Swaps in an antibody Fv modelled against a DinB-like protein

The target was the DinB-like domain-containing protein of Ferroacidibacillus organovorans: MFVTDKTMNLFLRISEYRVVGNYLPKVRRCLDSLNTQQLWEHETHEANSVGGILLHICEQFDRHTARYNQVGTVTAAGIEDYFPDMGLSPEELVAKIEETFTAWQRAIHELLSDESRVVDLFSIYHLIEHTSYHLGQIVDRVQRKTGESFQFVQKDLNERSLRAIVEDETVE

The starting design was an antibody Fv with these heavy-chain and light-chain sequences: VH: EVQLVESGGGLIQPGGSLRLSCAASGLTIGRYRMSWVRQAPGKGLEWVSVIKKSGKTEYADSVKGRFTISRDNSKNTLYLQMNSLRAEDTAVYYCARTYNGKYSWGQGTLVTVSS VL: DIQMTQSPSSLSASVGDRVTITCQASQDVIFLVNWYQQKPGKAPKLLIYDAVILDTGVPSRFSGSGSGTDFTFTISSLQPEDIATYYCQQLIETPRTFGQGTRLEIK

A model of the two together, with the target as the first chain:
């Protein structure tokens, strides 16, 4: 029974590319453009800060990583309201996000190596969609705060990257 | 238990031809991306050629038109046919299998191109 | 072709030191970078793949980091058996080019 295993492996690798190969570089570029005050300011009383949104994303990834490793107690409570203000510099927050995404990347490779794995397709798909949604918020806000216009190039790099990943995947 | 063993290296004059072989055991070479990588004495690693699972091939510009990668699945053996050899082709030639982005290497065979 | 530029080209350090080697790609290679150790007369040995993933059996003192164009390989506490030449390699496109190598020696 291997048809779903091949498709799931491809989905995991595409997800890895989206997070580490696509989202992370965009986050780095955004944070390179901000100072600490801009990172934690709230545009309105009820709006979350850029830093708060990024830590919210980190919490989501940490919960997925803990779930896959089955380590410690992982609480689901309050995640939709968890947008902390921490005062980290942009450089410190980049380092935290890199550590978070790298830990998740390692967990994905552990899932890829375990034929007995149980992978929740909807949970991972939601994580990718949720991150993409918030990244759109962050990019738009950073461009408005700084006056910059990011030119995130979308030529054939995404397809070339996916092809390189697929060409090295095993078959049955 | 996966092993790649290269053979067919030796001393050859410029302009000559040589065929390298890479015998595989513990794996079926037709299921993997297979590559040749070379290293000139005292120099770094240089990617040379690949044959993909589909059978499509690619070459470094330095060897295009002179080298041909192929495989014989019935003998579980990868080949590199080297024609019009030049002094700069002198190197240890490694056979490698790619699996999930990881290269597994043979021990290499030395090719010396000298007058 | 994508050029991979390693720094430094040679390095001398004492046992127990933290050693850092960098590799810069001329184009975005996302995370498709391998690190190899090669001892004299031997084939290269894979240490790290996908920039950050340790190969099976590789000691935990070795690590990799980075994505995009800038990559770092670290030995947290240098051991005598780590004397070797180290190479990075990009895997996003053919030719899958290597860095020029970093020769590591013990003081």

The site combined helical surface, around target R13 to R28 and T102 to H109, with the target's acidic C-terminal stretch, I165 to E172. In the starting model, light-chain CDR-L1 lay against target E16, Y17, V20, G21 and I165. CDR-L2 met target T102, Q105, R106 and H109, and light-chain D50 formed a salt bridge with target R13.

All structures and binding outcomes here are predictions from modelled interfaces, and none was measured. Residues are numbered sequentially along each chain, not by an antibody scheme. Each variant was made from, and compared with, the best design up to that point, called the parent sequence.

Variant 1. Light-chain L32→F, in CDR-L1, was a poorer predicted binder than the parent sequence. Leucine had rested against target I165, and phenylalanine kept that contact while also reaching target Y17. The contacts alone did not explain the loss, though a rigid ring may have fitted this space less well than the smaller leucine. L32 was retained.

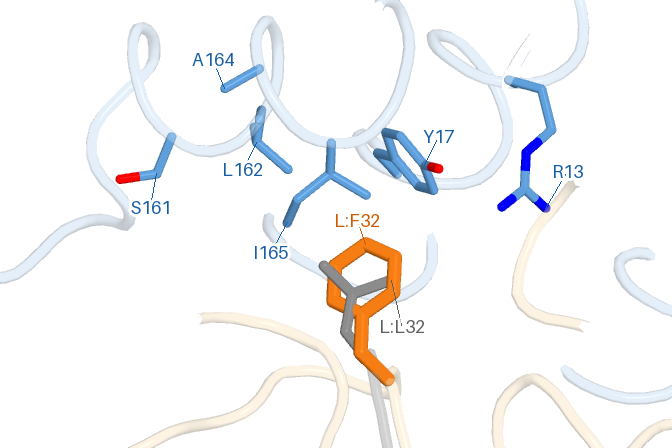
Light-chain L32→F near target R13, Y17 and I165, with the old side chain in gray, the new one in orange and target residues in blue. Each close-up shows one of several predicted models, with close polar atoms joined by dashes; the discussion ignores those that don't recur across predictions.

Variant 2. Heavy-chain R33→N, in CDR-H1, improved predicted binding. Arginine had only grazed target D168, despite their opposite charges, whereas asparagine hydrogen-bonded to both its backbone and its side chain. Heavy-chain K52 also gained a salt bridge with D168, and light-chain D50 settled against target H109. The short amide probably suited the distance to D168 and may have left room for the lysine to approach. This variant became the parent sequence.

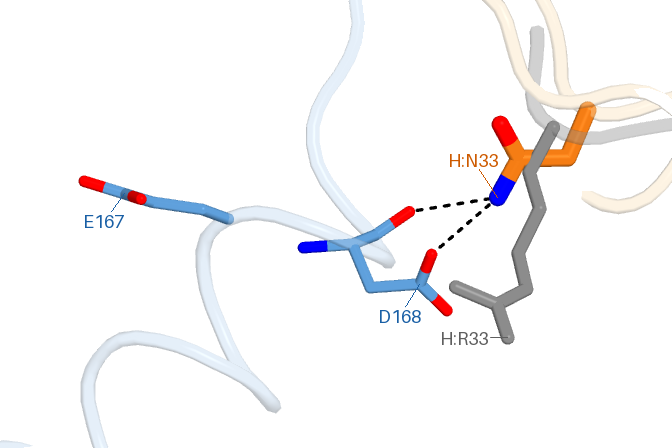
Heavy-chain R33→N beside target E167 and D168.

Variant 3. Heavy-chain R31→K, also in CDR-H1, was predicted to be neutral. Arginine had brushed target V171 and E172, and lysine brushed only V171. The swap preserved the positive charge at a position with little hold on the target, which was consistent with the lack of effect. It was not carried forward.

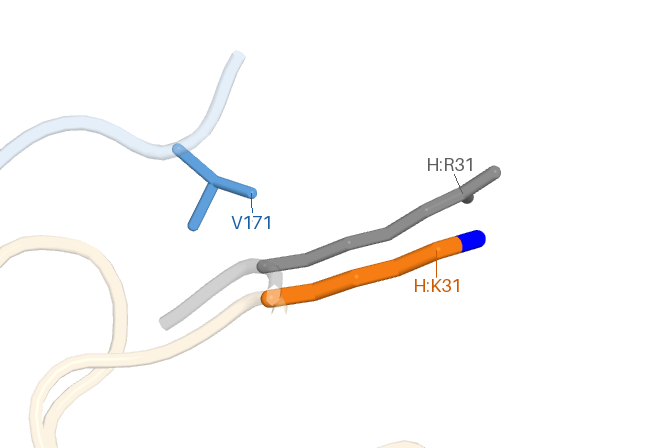
Heavy-chain R31→K beside target V171.

Variant 4. Light-chain F31→I, in CDR-L1, scored far below the parent sequence. Phenylalanine had lain across target E16, Y17 and V20, a patch formed by about one turn of helix. With isoleucine, the binder could not be placed reliably, so there were no new contacts to compare. Hydrophobicity alone seemed insufficient, perhaps because a short, branched side chain could not cover the surface as a flat ring did. F31 stayed.

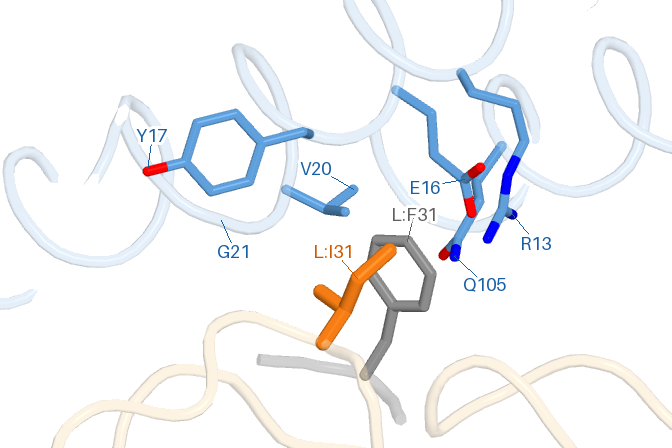
Light-chain F31→I among target residues including E16, Y17 and V20.

Variant 5. Light-chain F31→Y was predicted to be strongly deleterious. Tyrosine kept the contacts with target E16, Y17 and V20 and added G21. Elsewhere, light-chain I53 gained contact with target Q105, but light-chain L32 lost target Y17 and light-chain D50 no longer lay against target H109. The hydroxyl made no hydrogen bond to the target, and accommodating it may have shifted both loops. Together with the isoleucine result, this suggested a requirement for both the shape and the nonpolar tip of phenylalanine, which was kept.

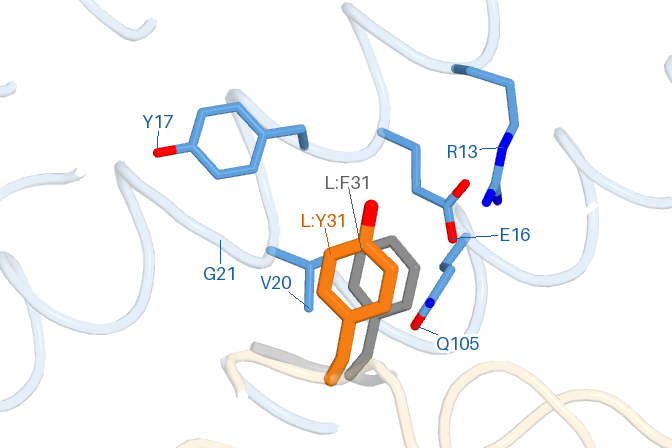
Light-chain F31→Y among target residues including E16, Y17, V20 and G21.

Variant 6. Light-chain E93→S, in CDR-L3, was a better predicted binder. Neither residue made a lasting contact with the target, so direct interactions did not account for the gain. Removing a negative charge may have eased longer-range repulsion from the acidic site, or serine may have altered the loop's conformation. The swap joined heavy-chain N33 in the parent sequence.

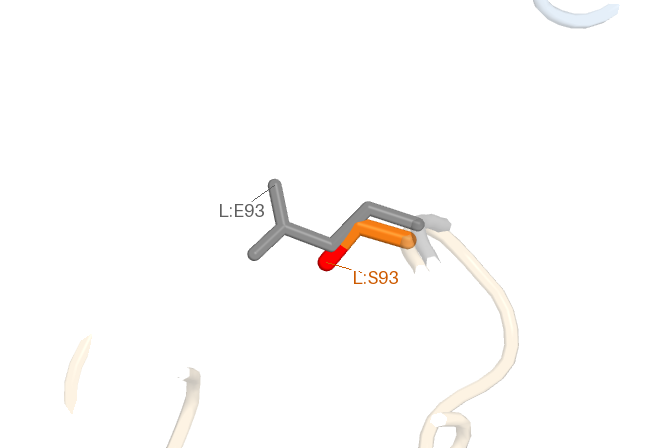
Light-chain E93→S, with no target residue close enough to be drawn.

Variant 7. Heavy-chain R31→K, now in the background containing light-chain S93, left predicted binding unchanged. Lysine lay against target E172 this time, where arginine had only skimmed V171 and E172. The closer contact included no salt bridge, and the two basic residues again appeared interchangeable. R31 remained.

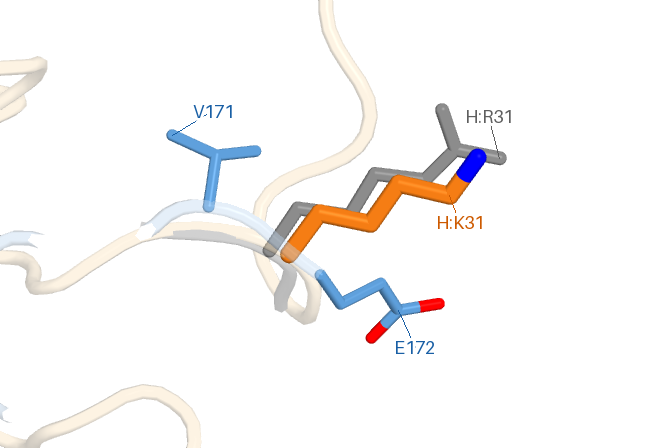
Heavy-chain R31→K beside target V171 and E172.

Variant 8. Light-chain I53→S, in CDR-L2, scored above the parent sequence. Isoleucine had leaned on target R106 and H109. Serine gave up R106 but stayed against H109 and hydrogen-bonded to it. Light-chain Y49 also came into contact with target H109, and light-chain F31 reached target R13. A small, uncharged hydroxyl probably suited the polar histidine ring and let neighbouring residues sit closer. The swap was carried forward.

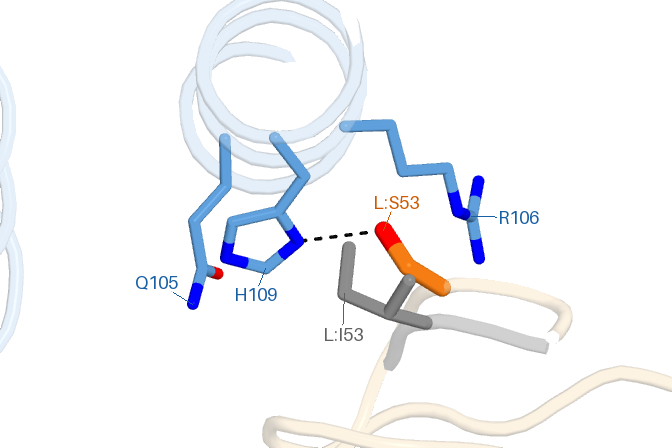
Light-chain I53→S beside target Q105, R106 and H109.

Variant 9. Light-chain F31→R sharply reduced predicted binding. Phenylalanine by then touched target R13 as well as E16, Y17 and V20, while the arginine variant yielded no dependable model of the complex. Arginine could in principle have paired with E16, but it also put a flexible, charged group near R13 and the nonpolar V20. As with isoleucine and tyrosine, the likely cost was losing the close fit of a plain aromatic ring. The parent sequence kept F31.

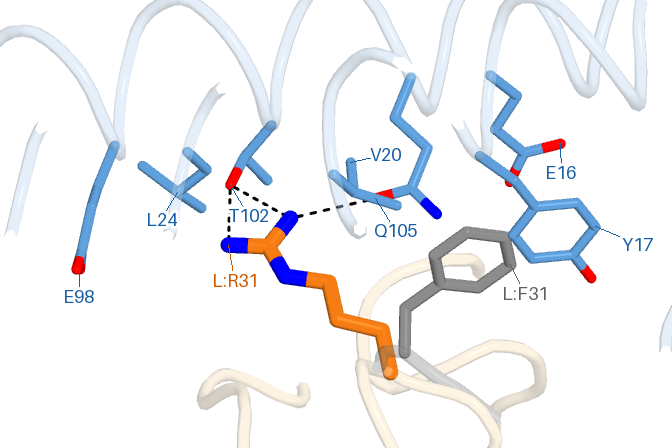
Light-chain F31→R among target residues including E16, Y17, V20 and L24.

Variant 10. Heavy-chain K52→R, in CDR-H2, scored level with the parent sequence. Both side chains formed a salt bridge with target D168. The position apparently accepted either basic group, although no uncharged residue was tried there to test the value of the bridge itself. Lysine was retained.

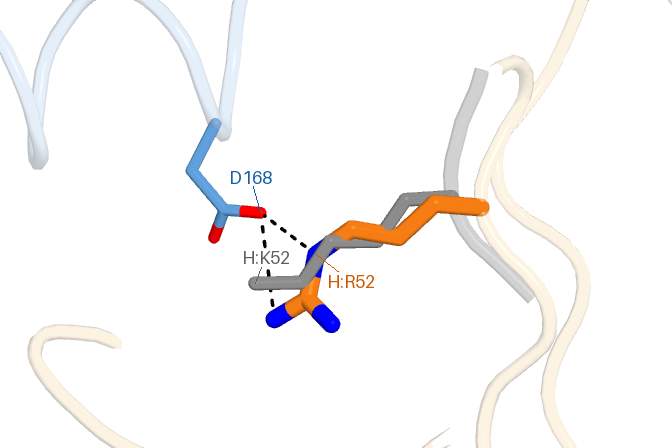
Heavy-chain K52→R beside target D168.

Variant 11. For heavy-chain K102→R, in CDR-H3, the predicted effect was negligible. Neither side chain engaged the target consistently, and the charge stayed the same, so the interface probably changed little. The swap was dropped.

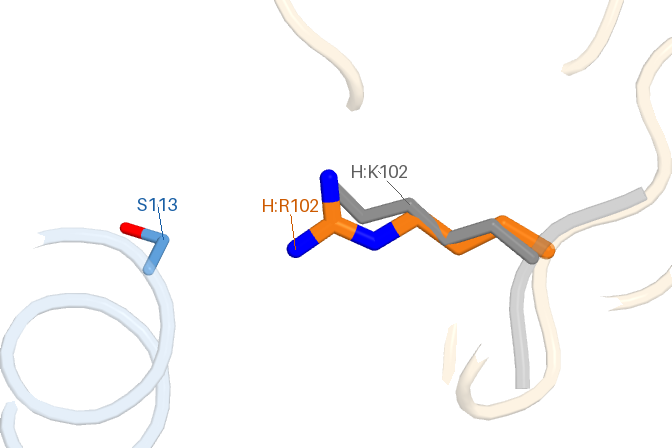
Heavy-chain K102→R, with target S113 nearby.

Variant 12. Heavy-chain G101→S, also in CDR-H3, was predicted to be neutral. Glycine had no persistent contact, whereas serine formed a hydrogen bond to target R13. That arginine was already paired with light-chain D50, and a further polar bond may have done little more than replace one to water. G101 stayed in the parent sequence.

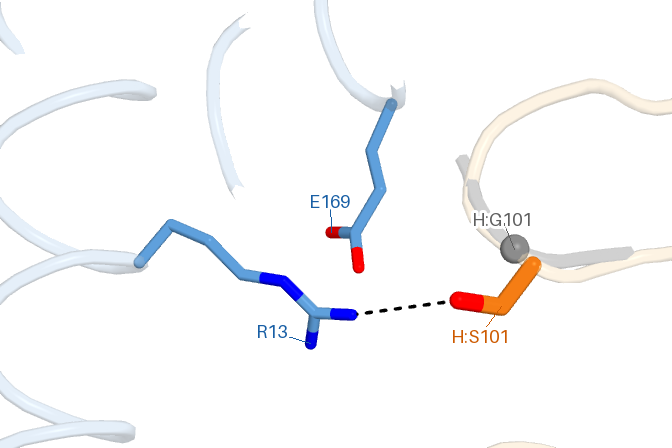
Heavy-chain G101→S near target R13 and E169.

Variant 13. Heavy-chain K53→H, in CDR-H2, was neither a better nor a poorer predicted binder. Lysine had made glancing contact with target T170, V171 and E172, and histidine sat more firmly against V171. The added packing may have offset the loss of charge near the acidic tail, or the position may simply have mattered little. It was not adopted.

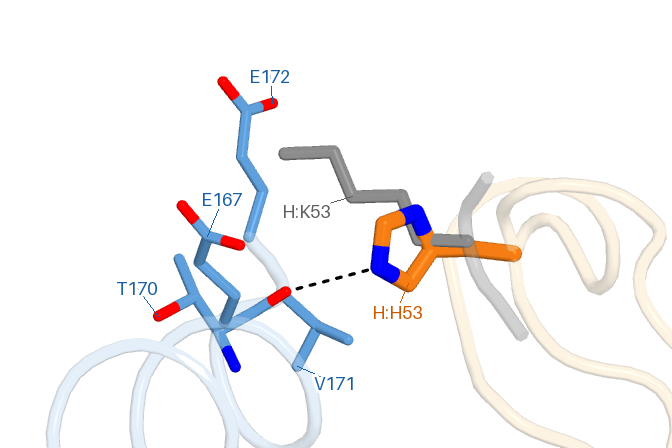
Heavy-chain K53→H beside target E167, T170, V171 and E172.

Variant 14. Light-chain S53→D, in CDR-L2, had a large negative predicted effect. Aspartate kept both the hydrogen bond and the packing with target H109, but light-chain Y49 lost its contact with that histidine. This modest change did not fully explain so large a drop. The carboxylate formed no salt bridge with nearby target R106, and it may have been costly to bury close to light-chain D50. Serine was kept.

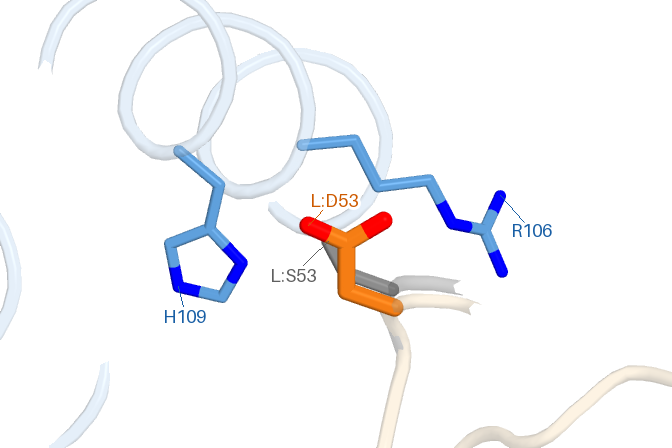
Light-chain S53→D beside target R106 and H109.

The best design overall was variant 8, which carried heavy-chain R33→N + light-chain I53→S + light-chain E93→S. It was a far better predicted binder than the starting design, and its interface was modelled with confidence.

Its sequences were: VH: EVQLVESGGGLIQPGGSLRLSCAASGLTIGRYNMSWVRQAPGKGLEWVSVIKKSGKTEYADSVKGRFTISRDNSKNTLYLQMNSLRAEDTAVYYCARTYNGKYSWGQGTLVTVSS VL: DIQMTQSPSSLSASVGDRVTITCQASQDVIFLVNWYQQKPGKAPKLLIYDAVSLDTGVPSRFSGSGSGTDFTFTISSLQPEDIATYYCQQLISTPRTFGQGTRLEIK

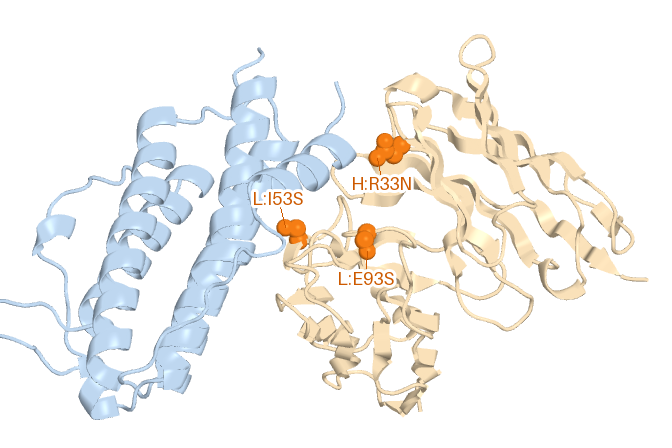
The final complex, with the target in pale blue, the binder in pale orange and the side chains that differ from the start as orange spheres.

The predictions favored a binder that held both the helical surface and the C-terminal tail. On target R13, E16, Y17 and V20, they called for phenylalanine at light-chain 31, flanked by aliphatic I30 and L32 against target Y17. At target H109, they preferred a small, neutral hydrogen-bonding residue at light-chain 53, alongside Y49 and D50, the latter also paired with target R13. Light-chain V52, G64 and S67 added modelled contacts with target T102, Q105, R106 and R28, but were never varied.

At target D168, the predictions favored a short amide at heavy-chain 33, which bonded to the target backbone in the final model, and accepted lysine or arginine at heavy-chain 52. Light-chain R96 also formed a salt bridge with D168, while heavy-chain Y32 and Y99 covered target V171 and light-chain I92 covered target I165, all untested by swaps. Serine was preferred to glutamate at light-chain 93, and the swaps tried at heavy-chain 31, 53, 101 and 102 made little predicted difference. The changes to avoid, by these predictions, were replacing light-chain F31, even with tyrosine, enlarging light-chain L32 to phenylalanine, and placing aspartate at light-chain 53.